# Reading a nanobody interface on a Teredinibacter carrier domain

The starting design is a 119-residue nanobody set against a mostly helical face of a carrier domain-containing protein from Teredinibacter.

Target: MSEVSVEQRLKELLLKLLEGSVNSDQLAYDTPLINGGLSIDSMVQLRLLNSMEEEFDIEVDDDDVEESVFQNLTTLANYVRSKL

Starting nanobody: QVQLQESGGGLVQAGGSLRLSCAASGSTISGYVMGWYRQAPGKLRELVAAITHKGIALYADSVKGRFTISRDNAKNTVYLQMNSLKAEDTAVYYCNAQSERIYDRDNYWGQGTQVTVSS

Modelled complex:
Amino acid sequence: MSEVSVEQRLKELLLKLLEGSVNSDQLAYDTPLINGGLSIDSMVQLRLLNSMEEEFDIEVDDDDVEESVFQNLTTLANYVRSKL
Amino acid sequence: QVQLQESGGGLVQAGGSLRLSCAASGSTISGYVMGWYRQAPGKLRELVAAITHKGIALYADSVKGRFTISRDNAKNTVYLQMNSLKAEDTAVYYCNAQSERIYDRDNYWGQGTQVTVSS
Repeated sequence: MSEVSVEQRLKELLLKLLEGSVNSDQLAYDTPLINGGLSIDSMVQLRLLNSMEEEFDIEVDDDDVEESVFQNLTTLANYVRSKL
Repeated sequence: QVQLQESGGGLVQAGGSLRLSCAASGSTISGYVMGWYRQAPGKLRELVAAITHKGIALYADSVKGRFTISRDNAKNTVYLQMNSLKAEDTAVYYCNAQSERIYDRDNYWGQGTQVTVSS
């Protein structure tokens, strides 16, 4: 088992996608990603989904792609864990 | 290098429909998340819709239920069906391709097509 949490691994992917528009200190696990907070758009959301599939070797179902999954890194991590 | 060319813009009455096309050349779009953005005068460019190579699509709240993004990988083309058009949809619409791989910085834009919705 990796010592790095699912949340921390997801944070690193998202920071890479945001390419310096947000630094690590601005992104806590409960920082809202949509509807306020960072307000990541659908392009970032879809690219994050694709990178999650690669990082965690999971398959994201079309039916699962909802705003609630993207609320923050913790909700996203819970989704990832549900697919492991 | 991917080249993107938008078409299908024009003048339309409120409540009408338009279908935008984005033809890609130089390389296949199969490895890209494709997007439609728009920019009205004096405003920032905003995402309208995006779609993965597998067909998973997400939309801006302002267009949900009215716009549909689709892609035809065999034709190397992406579409935006715009129904129930409103004056606030008036903008230049841009096609965008971003790599599905986060460590790949490919980011390609078309030159845009004007959509004008008259009331």

Every structure and binding verdict here comes from computation, not experiment. Numbering is sequential along each chain, with no antibody scheme. Target residues are labelled as such; all others belong to the binder.

Val33 in CDR1, framework Leu47, and Ala50, Thr52 and Leu58 in CDR2 gather around target Met43 and Leu46. In CDR3, Gln98 and Ser99 hydrogen-bond to target Arg47, while Ile102, Tyr103 and Arg105 reach the stretch from target Leu13 to Glu19. Each candidate is compared with its parent, the best design so far.

## Leu58→Gln and Tyr103→Lys

Problem: Is predicted binding lower or higher after Leu58→Gln and Tyr103→Lys?

Solution: Lower. Gln58 gains a hydrogen bond to target Ser42 but loses leucine's contacts with target Gln45 and Val65. Tyr103 rests against target Lys16, whereas Lys103 finds no lasting partner, perhaps because like charges repel. The starting design remains the parent.

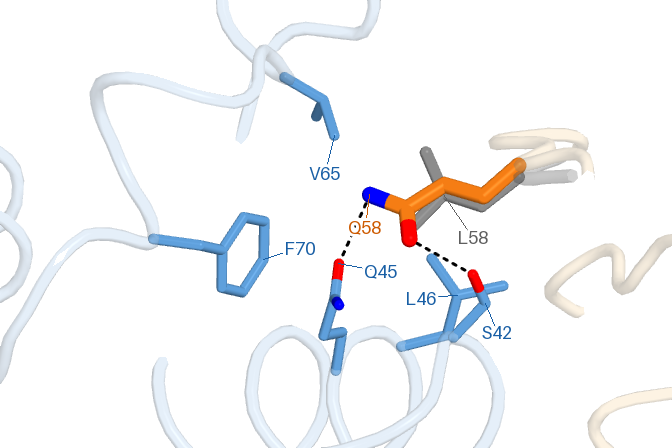
Leu58→Gln beside target Ser42, Gln45, Leu46 and Val65, with the old side chain gray, the new one orange and target residues blue. Here and below, any dashes link polar atoms that lie close in one sampled model; the text follows the consensus of the predictions, so the two can differ.

## Gly35→Ser, Lys54→Arg and Leu58→Thr

Problem: How does the candidate with Gly35→Ser, Lys54→Arg and Leu58→Thr stack up against the parent?

Solution: Far behind in predicted binding, with no reliable pose. In the parent, Gly35 and Lys54 only graze target Met43 and Glu53, respectively. Leu58 covers target Ser42, Gln45, Leu46 and Val65, a patch that the shorter threonine may fail to fill.

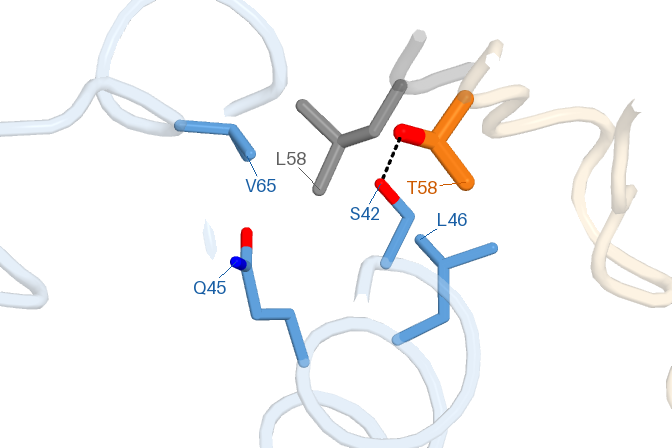
Leu58→Thr with target Ser42, Gln45, Leu46 and Val65.

## Val33→His and Ala50→Asp

Problem: Do Val33→His and Ala50→Asp disrupt the modelled association?

Solution: Yes, severely, and no convincing complex emerges. Both original residues touch target Met43, and Val33 also meets target Leu46 and Arg47. Burying a polar ring and a carboxylate against methionine is probably costly.

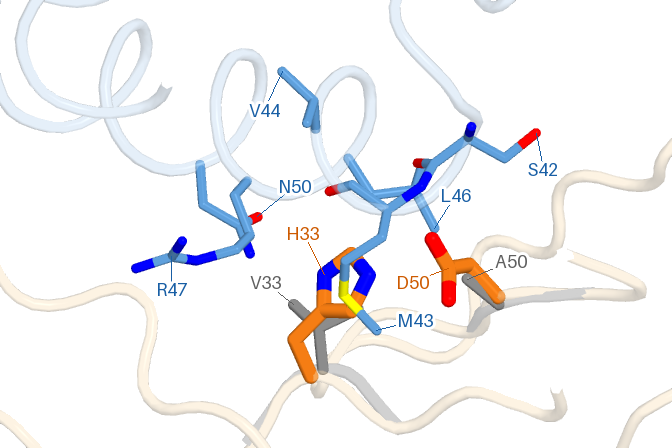
Val33→His and Ala50→Asp overlaid on the parent's pose, near target Met43, Leu46 and Arg47.

## Thr52→Ile, Arg101→Tyr and Tyr103→Phe

Problem: For predicted binding, are Thr52→Ile, Arg101→Tyr and Tyr103→Phe an upgrade or a downgrade?

Solution: A downgrade. Ile52 and Phe103 keep their predecessors' partners, target Leu46 and Lys16, and position 101 stays marginal. Elsewhere, Lys54 and Ile56 gain contacts, but Gln98 loses its hydrogen bond and packing with target Arg47, which may outweigh those gains.

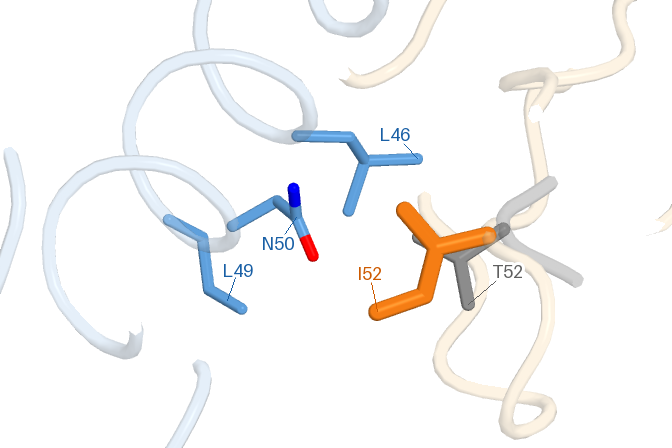
Thr52→Ile with target Leu46, Leu49 and Asn50.

## Ile56→Asp and Tyr59→Met

Problem: Is binding expected to be lower or higher after Ile56→Asp and Tyr59→Met?

Solution: Much lower, and the binder's placement becomes uncertain. Ile56 lies against target Asp62 and Val65, so aspartate would trade hydrophobic contact for likely repulsion. Tyr59 only brushes target Ser42, making it the less obvious suspect.

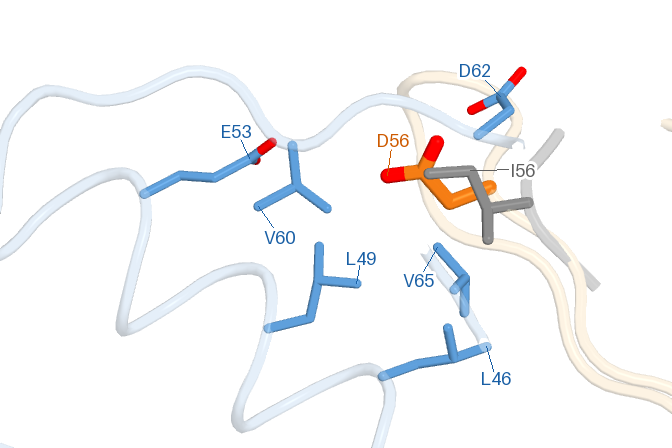
Ile56→Asp with target Leu46, Asp62 and Val65.

## Thr52→Asn, Glu100→Leu and Arg101→Trp

Problem: How does the candidate with Thr52→Asn, Glu100→Leu and Arg101→Trp compare with the parent?

Solution: Ahead in predicted binding, so it becomes the parent. Arg101 hardly reaches target Arg47, whereas Trp101 lies against target Glu54. Leu100 keeps the contact with target Asn50 and adds a backbone hydrogen bond to it. Asn52 still touches target Leu46, now joined by Ile56, and Lys54 bonds to the backbone of target Val60. Tryptophan's broad ring plausibly helps, although the three substitutions share the credit.

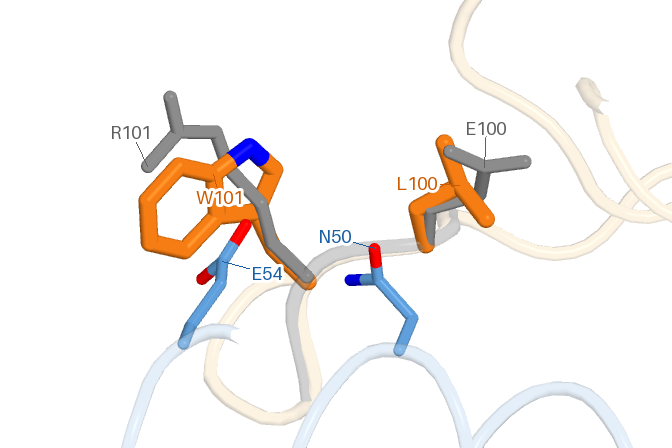
Glu100→Leu and Arg101→Trp with target Asn50 and Glu54.

## Asn52→Tyr, Trp101→Ser and Arg105→Gly

Problem: Do Asn52→Tyr, Trp101→Ser and Arg105→Gly disrupt association?

Solution: Yes, it is predicted to weaken. Tyr52 extends beyond target Leu46 to Leu49, Asn50 and Glu53. However, Ser101 exchanges packing on target Glu54 for a backbone bond to target Arg47, and Gly105 gives up the salt bridge to target Glu19. The newly gained contacts of Lys54 and Ile56 also disappear. The losses apparently matter more.

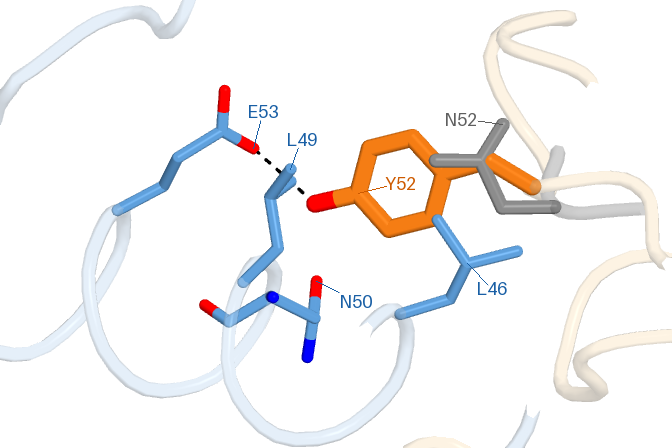
Asn52→Tyr with target Leu46, Leu49, Asn50 and Glu53.

## Gly35→Tyr and Asp104→Asn

Problem: Are Gly35→Tyr and Asp104→Asn an upgrade or a downgrade for binding?

Solution: A large predicted downgrade, without a dependable pose. Gly35 and Asp104 merely skim target Met43 and Arg47, respectively. A glycine with little contact may still leave no room for an aromatic ring.

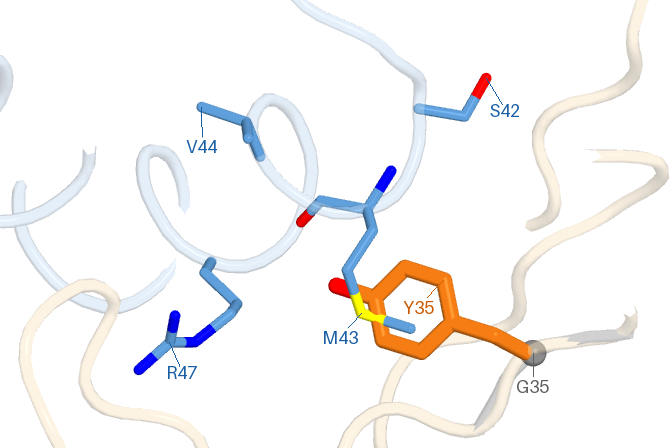
Gly35→Tyr overlaid on the parent's pose, near target Ser42, Met43, Val44 and Arg47.

## Gly35→Val and Asp104→Glu

Problem: Is computed binding lower or higher after Gly35→Val and Asp104→Glu?

Solution: Much lower. Both formerly marginal positions engage: Val35 meets target Met43, and Glu104 makes a backbone hydrogen bond to target Arg47. Val33, though, loses touch with that arginine. Crowding is possible, but the contacts alone do not explain so large a drop.

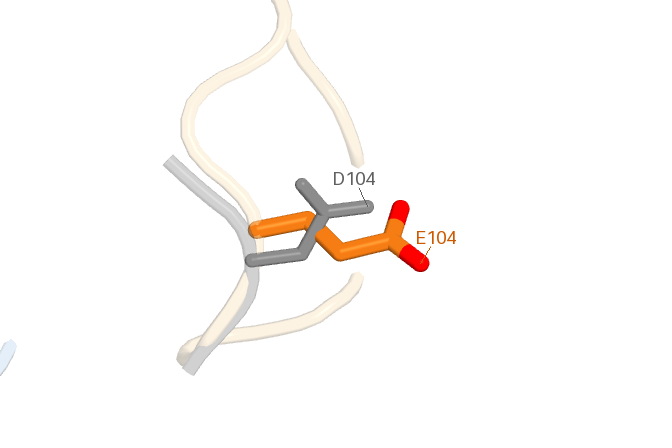
Asp104→Glu, with no target residue near enough to be drawn.

## Val33→Asn and Leu58→Phe

Problem: How does the candidate with Val33→Asn and Leu58→Phe stack up against the parent?

Solution: Far behind in modelled binding. Phe58 retains leucine's contacts and adds target Val65 and Phe70. Asn33 keeps target Met43 and bonds to target Asn50, but releases target Leu46 and Arg47. Gains at the edge seemingly cannot replace central packing.

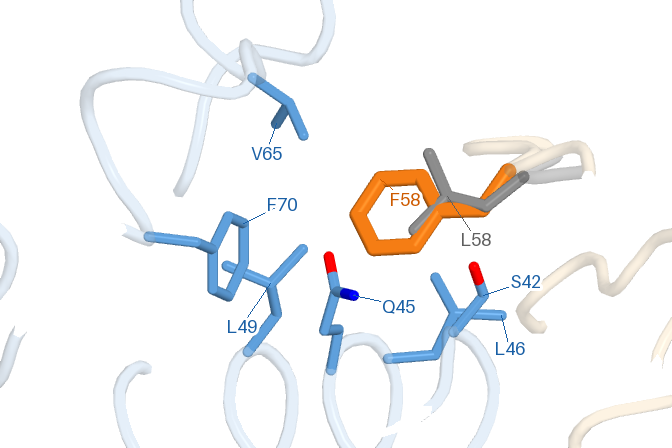
Leu58→Phe with target Gln45, Leu46, Val65 and Phe70.

## Ala50→Lys and Leu100→Ile

Problem: Do Ala50→Lys and Leu100→Ile disrupt the predicted association?

Solution: Yes, badly, leaving no trustworthy arrangement. Ala50 sits against target Ser42, where a long, charged lysine probably cannot fit. Isoleucine's branching near the main chain might also disturb Leu100's backbone bond to target Asn50.

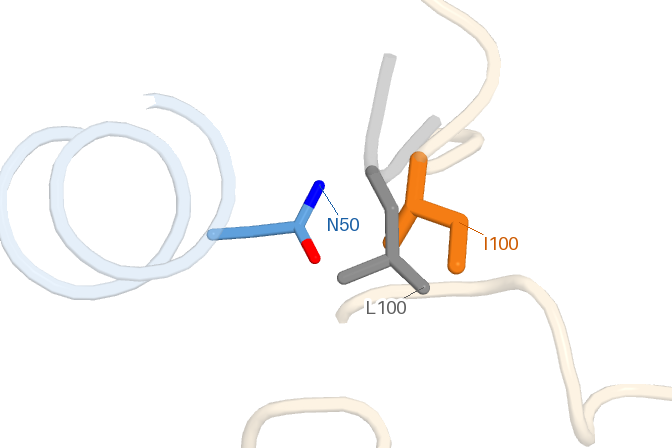
Leu100→Ile overlaid on the parent's pose, beside target Asn50.

## Ser99→Ala, Leu100→Phe and Trp101→Asp

Problem: For expected binding, are Ser99→Ala, Leu100→Phe and Trp101→Asp an upgrade or a downgrade?

Solution: A downgrade. Ala99 preserves the backbone bond to target Arg47. Phe100 still touches target Asn50 but loses its hydrogen bond there, while Asn52 gains one. Asp101 abandons tryptophan's contact with target Glu54, and an acid probably suits that acidic neighbor poorly.

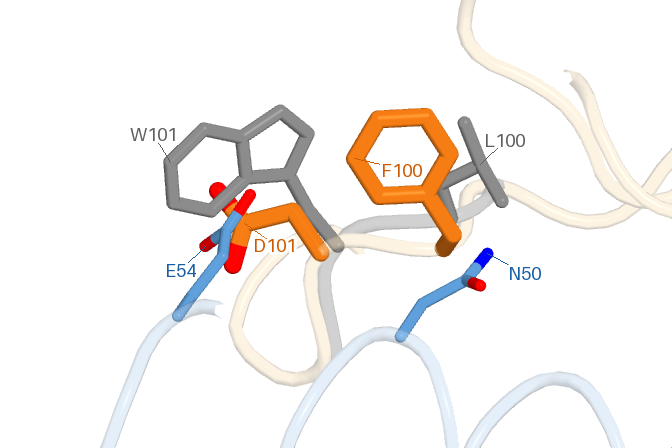
Leu100→Phe and Trp101→Asp with target Asn50 and Glu54.

## Gly35→Lys, Tyr103→Leu and Arg105→Tyr

Problem: Is predicted binding lower or higher after Gly35→Lys, Tyr103→Leu and Arg105→Tyr?

Solution: Far lower, with the pose unresolved. The substitutions put bulk and charge near target Met43, remove the ring against target Lys16, and eliminate the charge that pairs with target Glu19. Any of these could contribute.

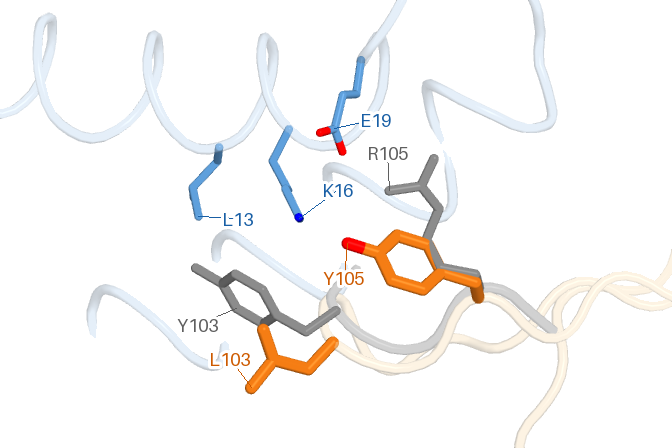
Tyr103→Leu and Arg105→Tyr overlaid on the parent's pose, near target Leu13, Lys16 and Glu19.

## Val33→Thr and Gln98→Ser

Problem: How does the candidate with Val33→Thr and Gln98→Ser fare against the parent?

Solution: Far behind in computed binding, and it cannot be placed reliably. Threonine resembles valine in shape but brings a hydroxyl toward target Met43 and Leu46. Serine is probably too short to reproduce Gln98's packing on target Met43 and hydrogen bond to target Arg47.

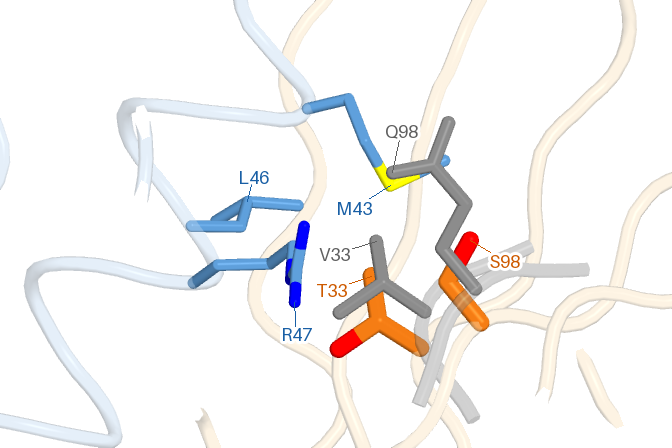
Val33→Thr and Gln98→Ser with target Met43, Leu46 and Arg47.

## Ser99→Ala and Ile102→Ala

Problem: Do Ser99→Ala and Ile102→Ala disrupt association?

Solution: No, it is predicted to strengthen, and this candidate becomes the parent. Ala99 retains the backbone bond to target Arg47. Ala102 gives up target Leu13 and Lys16, keeps target Leu17, and makes a backbone bond to target Ser51. Leu100's backbone bond moves from target Asn50 to Ser51, Asn52 bonds to target Asn50, and Trp101 reaches target Leu13. Smaller side chains may let the loop settle closer, though neither substitution is tested alone.

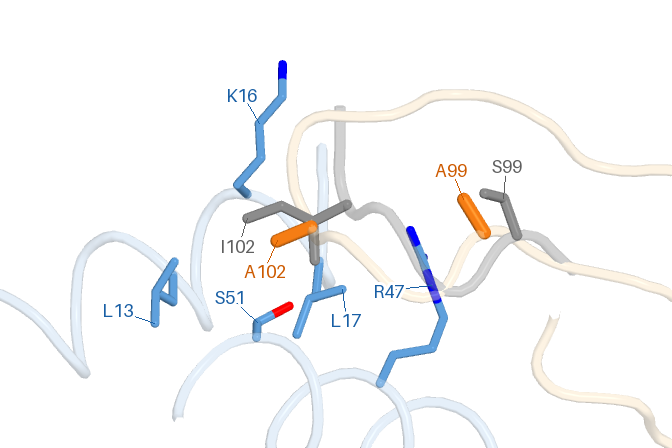
Ile102→Ala and Ser99→Ala with target Leu13, Leu17, Arg47 and Ser51.

## Ala50→Glu and Asn52→Val

Problem: Are Ala50→Glu and Asn52→Val an upgrade or a downgrade for modelled binding?

Solution: A steep downgrade, with no credible pose. Glutamate would push a charge into alanine's place against target Ser42 and Met43, and valine's side chain cannot replace Asn52's hydrogen bond to target Asn50.

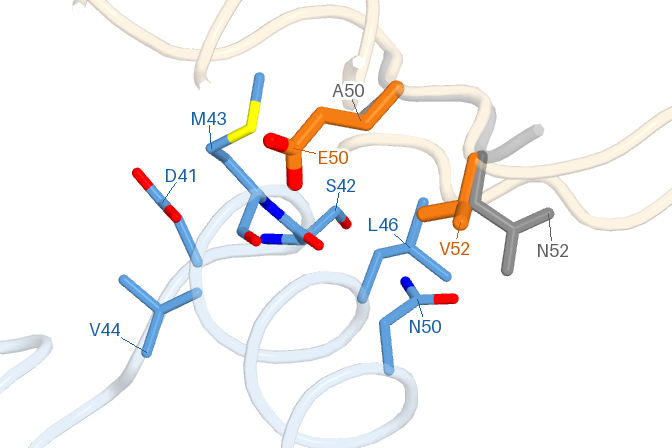
Ala50→Glu and Asn52→Val overlaid on the parent's pose, near target Ser42, Met43 and Asn50.

## Ala50→Leu, Lys54→Arg and Ile56→Val

Problem: Is expected binding lower or higher after Ala50→Leu, Lys54→Arg and Ile56→Val?

Solution: Much lower, and the complex is poorly defined. Leucine is nonpolar like alanine, so size may be the difficulty beside target Ser42 and Met43. Arginine could also upset Lys54's links to target Glu53 and Val60, while valine shortens the reach toward target Leu46, Asp62 and Val65.

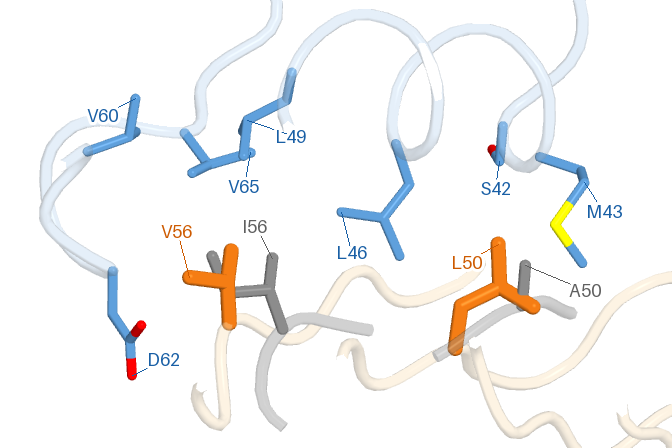
Ile56→Val and Ala50→Leu with target Met43, Leu46, Asp62 and Val65.

## Gly35→Ile, Asn52→Ile and Ala102→Phe

Problem: How does the candidate with Gly35→Ile, Asn52→Ile and Ala102→Phe stack up against the parent?

Solution: Far behind in predicted binding, without a settled pose. Ile35 may crowd target Met43, Ile52 forfeits the bond to target Asn50, and Phe102 could lift the loop away from target Leu17 and Ser51.

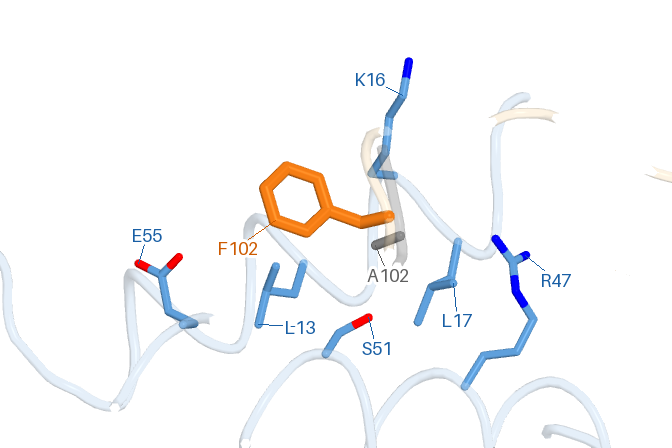
Ala102→Phe overlaid on the parent's pose, near target Leu13, Leu17 and Ser51.

## What this target wants from a binder

The best design carries Thr52→Asn, Ser99→Ala, Glu100→Leu, Arg101→Trp and Ile102→Ala. Its predicted binding is far better than the starting design's, and its interface is modelled with confidence.

Final nanobody: QVQLQESGGGLVQAGGSLRLSCAASGSTISGYVMGWYRQAPGKLRELVAAINHKGIALYADSVKGRFTISRDNAKNTVYLQMNSLKAEDTAVYYCNAQALWAYDRDNYWGQGTQVTVSS

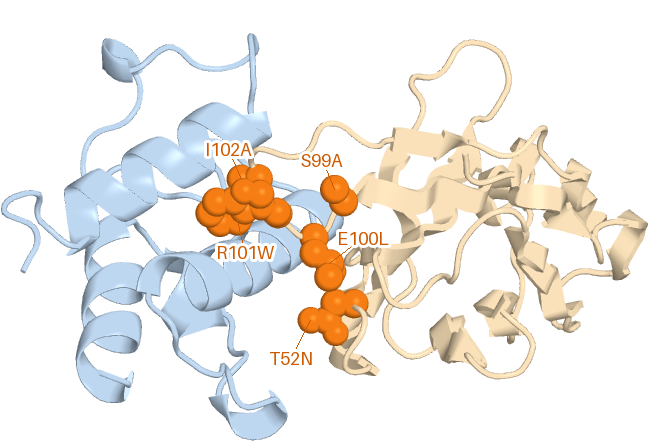
The final complex, with the target pale blue, the binder pale orange and side chains that differ from the start as orange spheres.

Because substitutions always come in groups, preferences at single positions are inferences. Around target Met43 and Leu46, the predictions favor a close-fitting nonpolar surface of Val33, Leu47, Ile56 and Leu58, with very small residues at Gly35 and Ala50. Around that core, they favor polar partners: Gln98 for target Arg47, Asn52 and His53 for target Asn50, and positive Lys54 and Arg105 for target Glu53 and Glu19, respectively.

In CDR3, they favor a broad Trp101 across target Leu13, Ser51, Glu54 and Glu55, an aromatic Tyr103 against target Lys16, and Leu100 against target Asn50. Small Ala99 and Ala102 accompany backbone bonds to target Arg47 and Ser51.

The predictions disfavor bulk or charge at binder positions 35 and 50, polar replacements at 33, 56 and 58, and new contacts gained at the expense of the hold on target Leu46 and Arg47.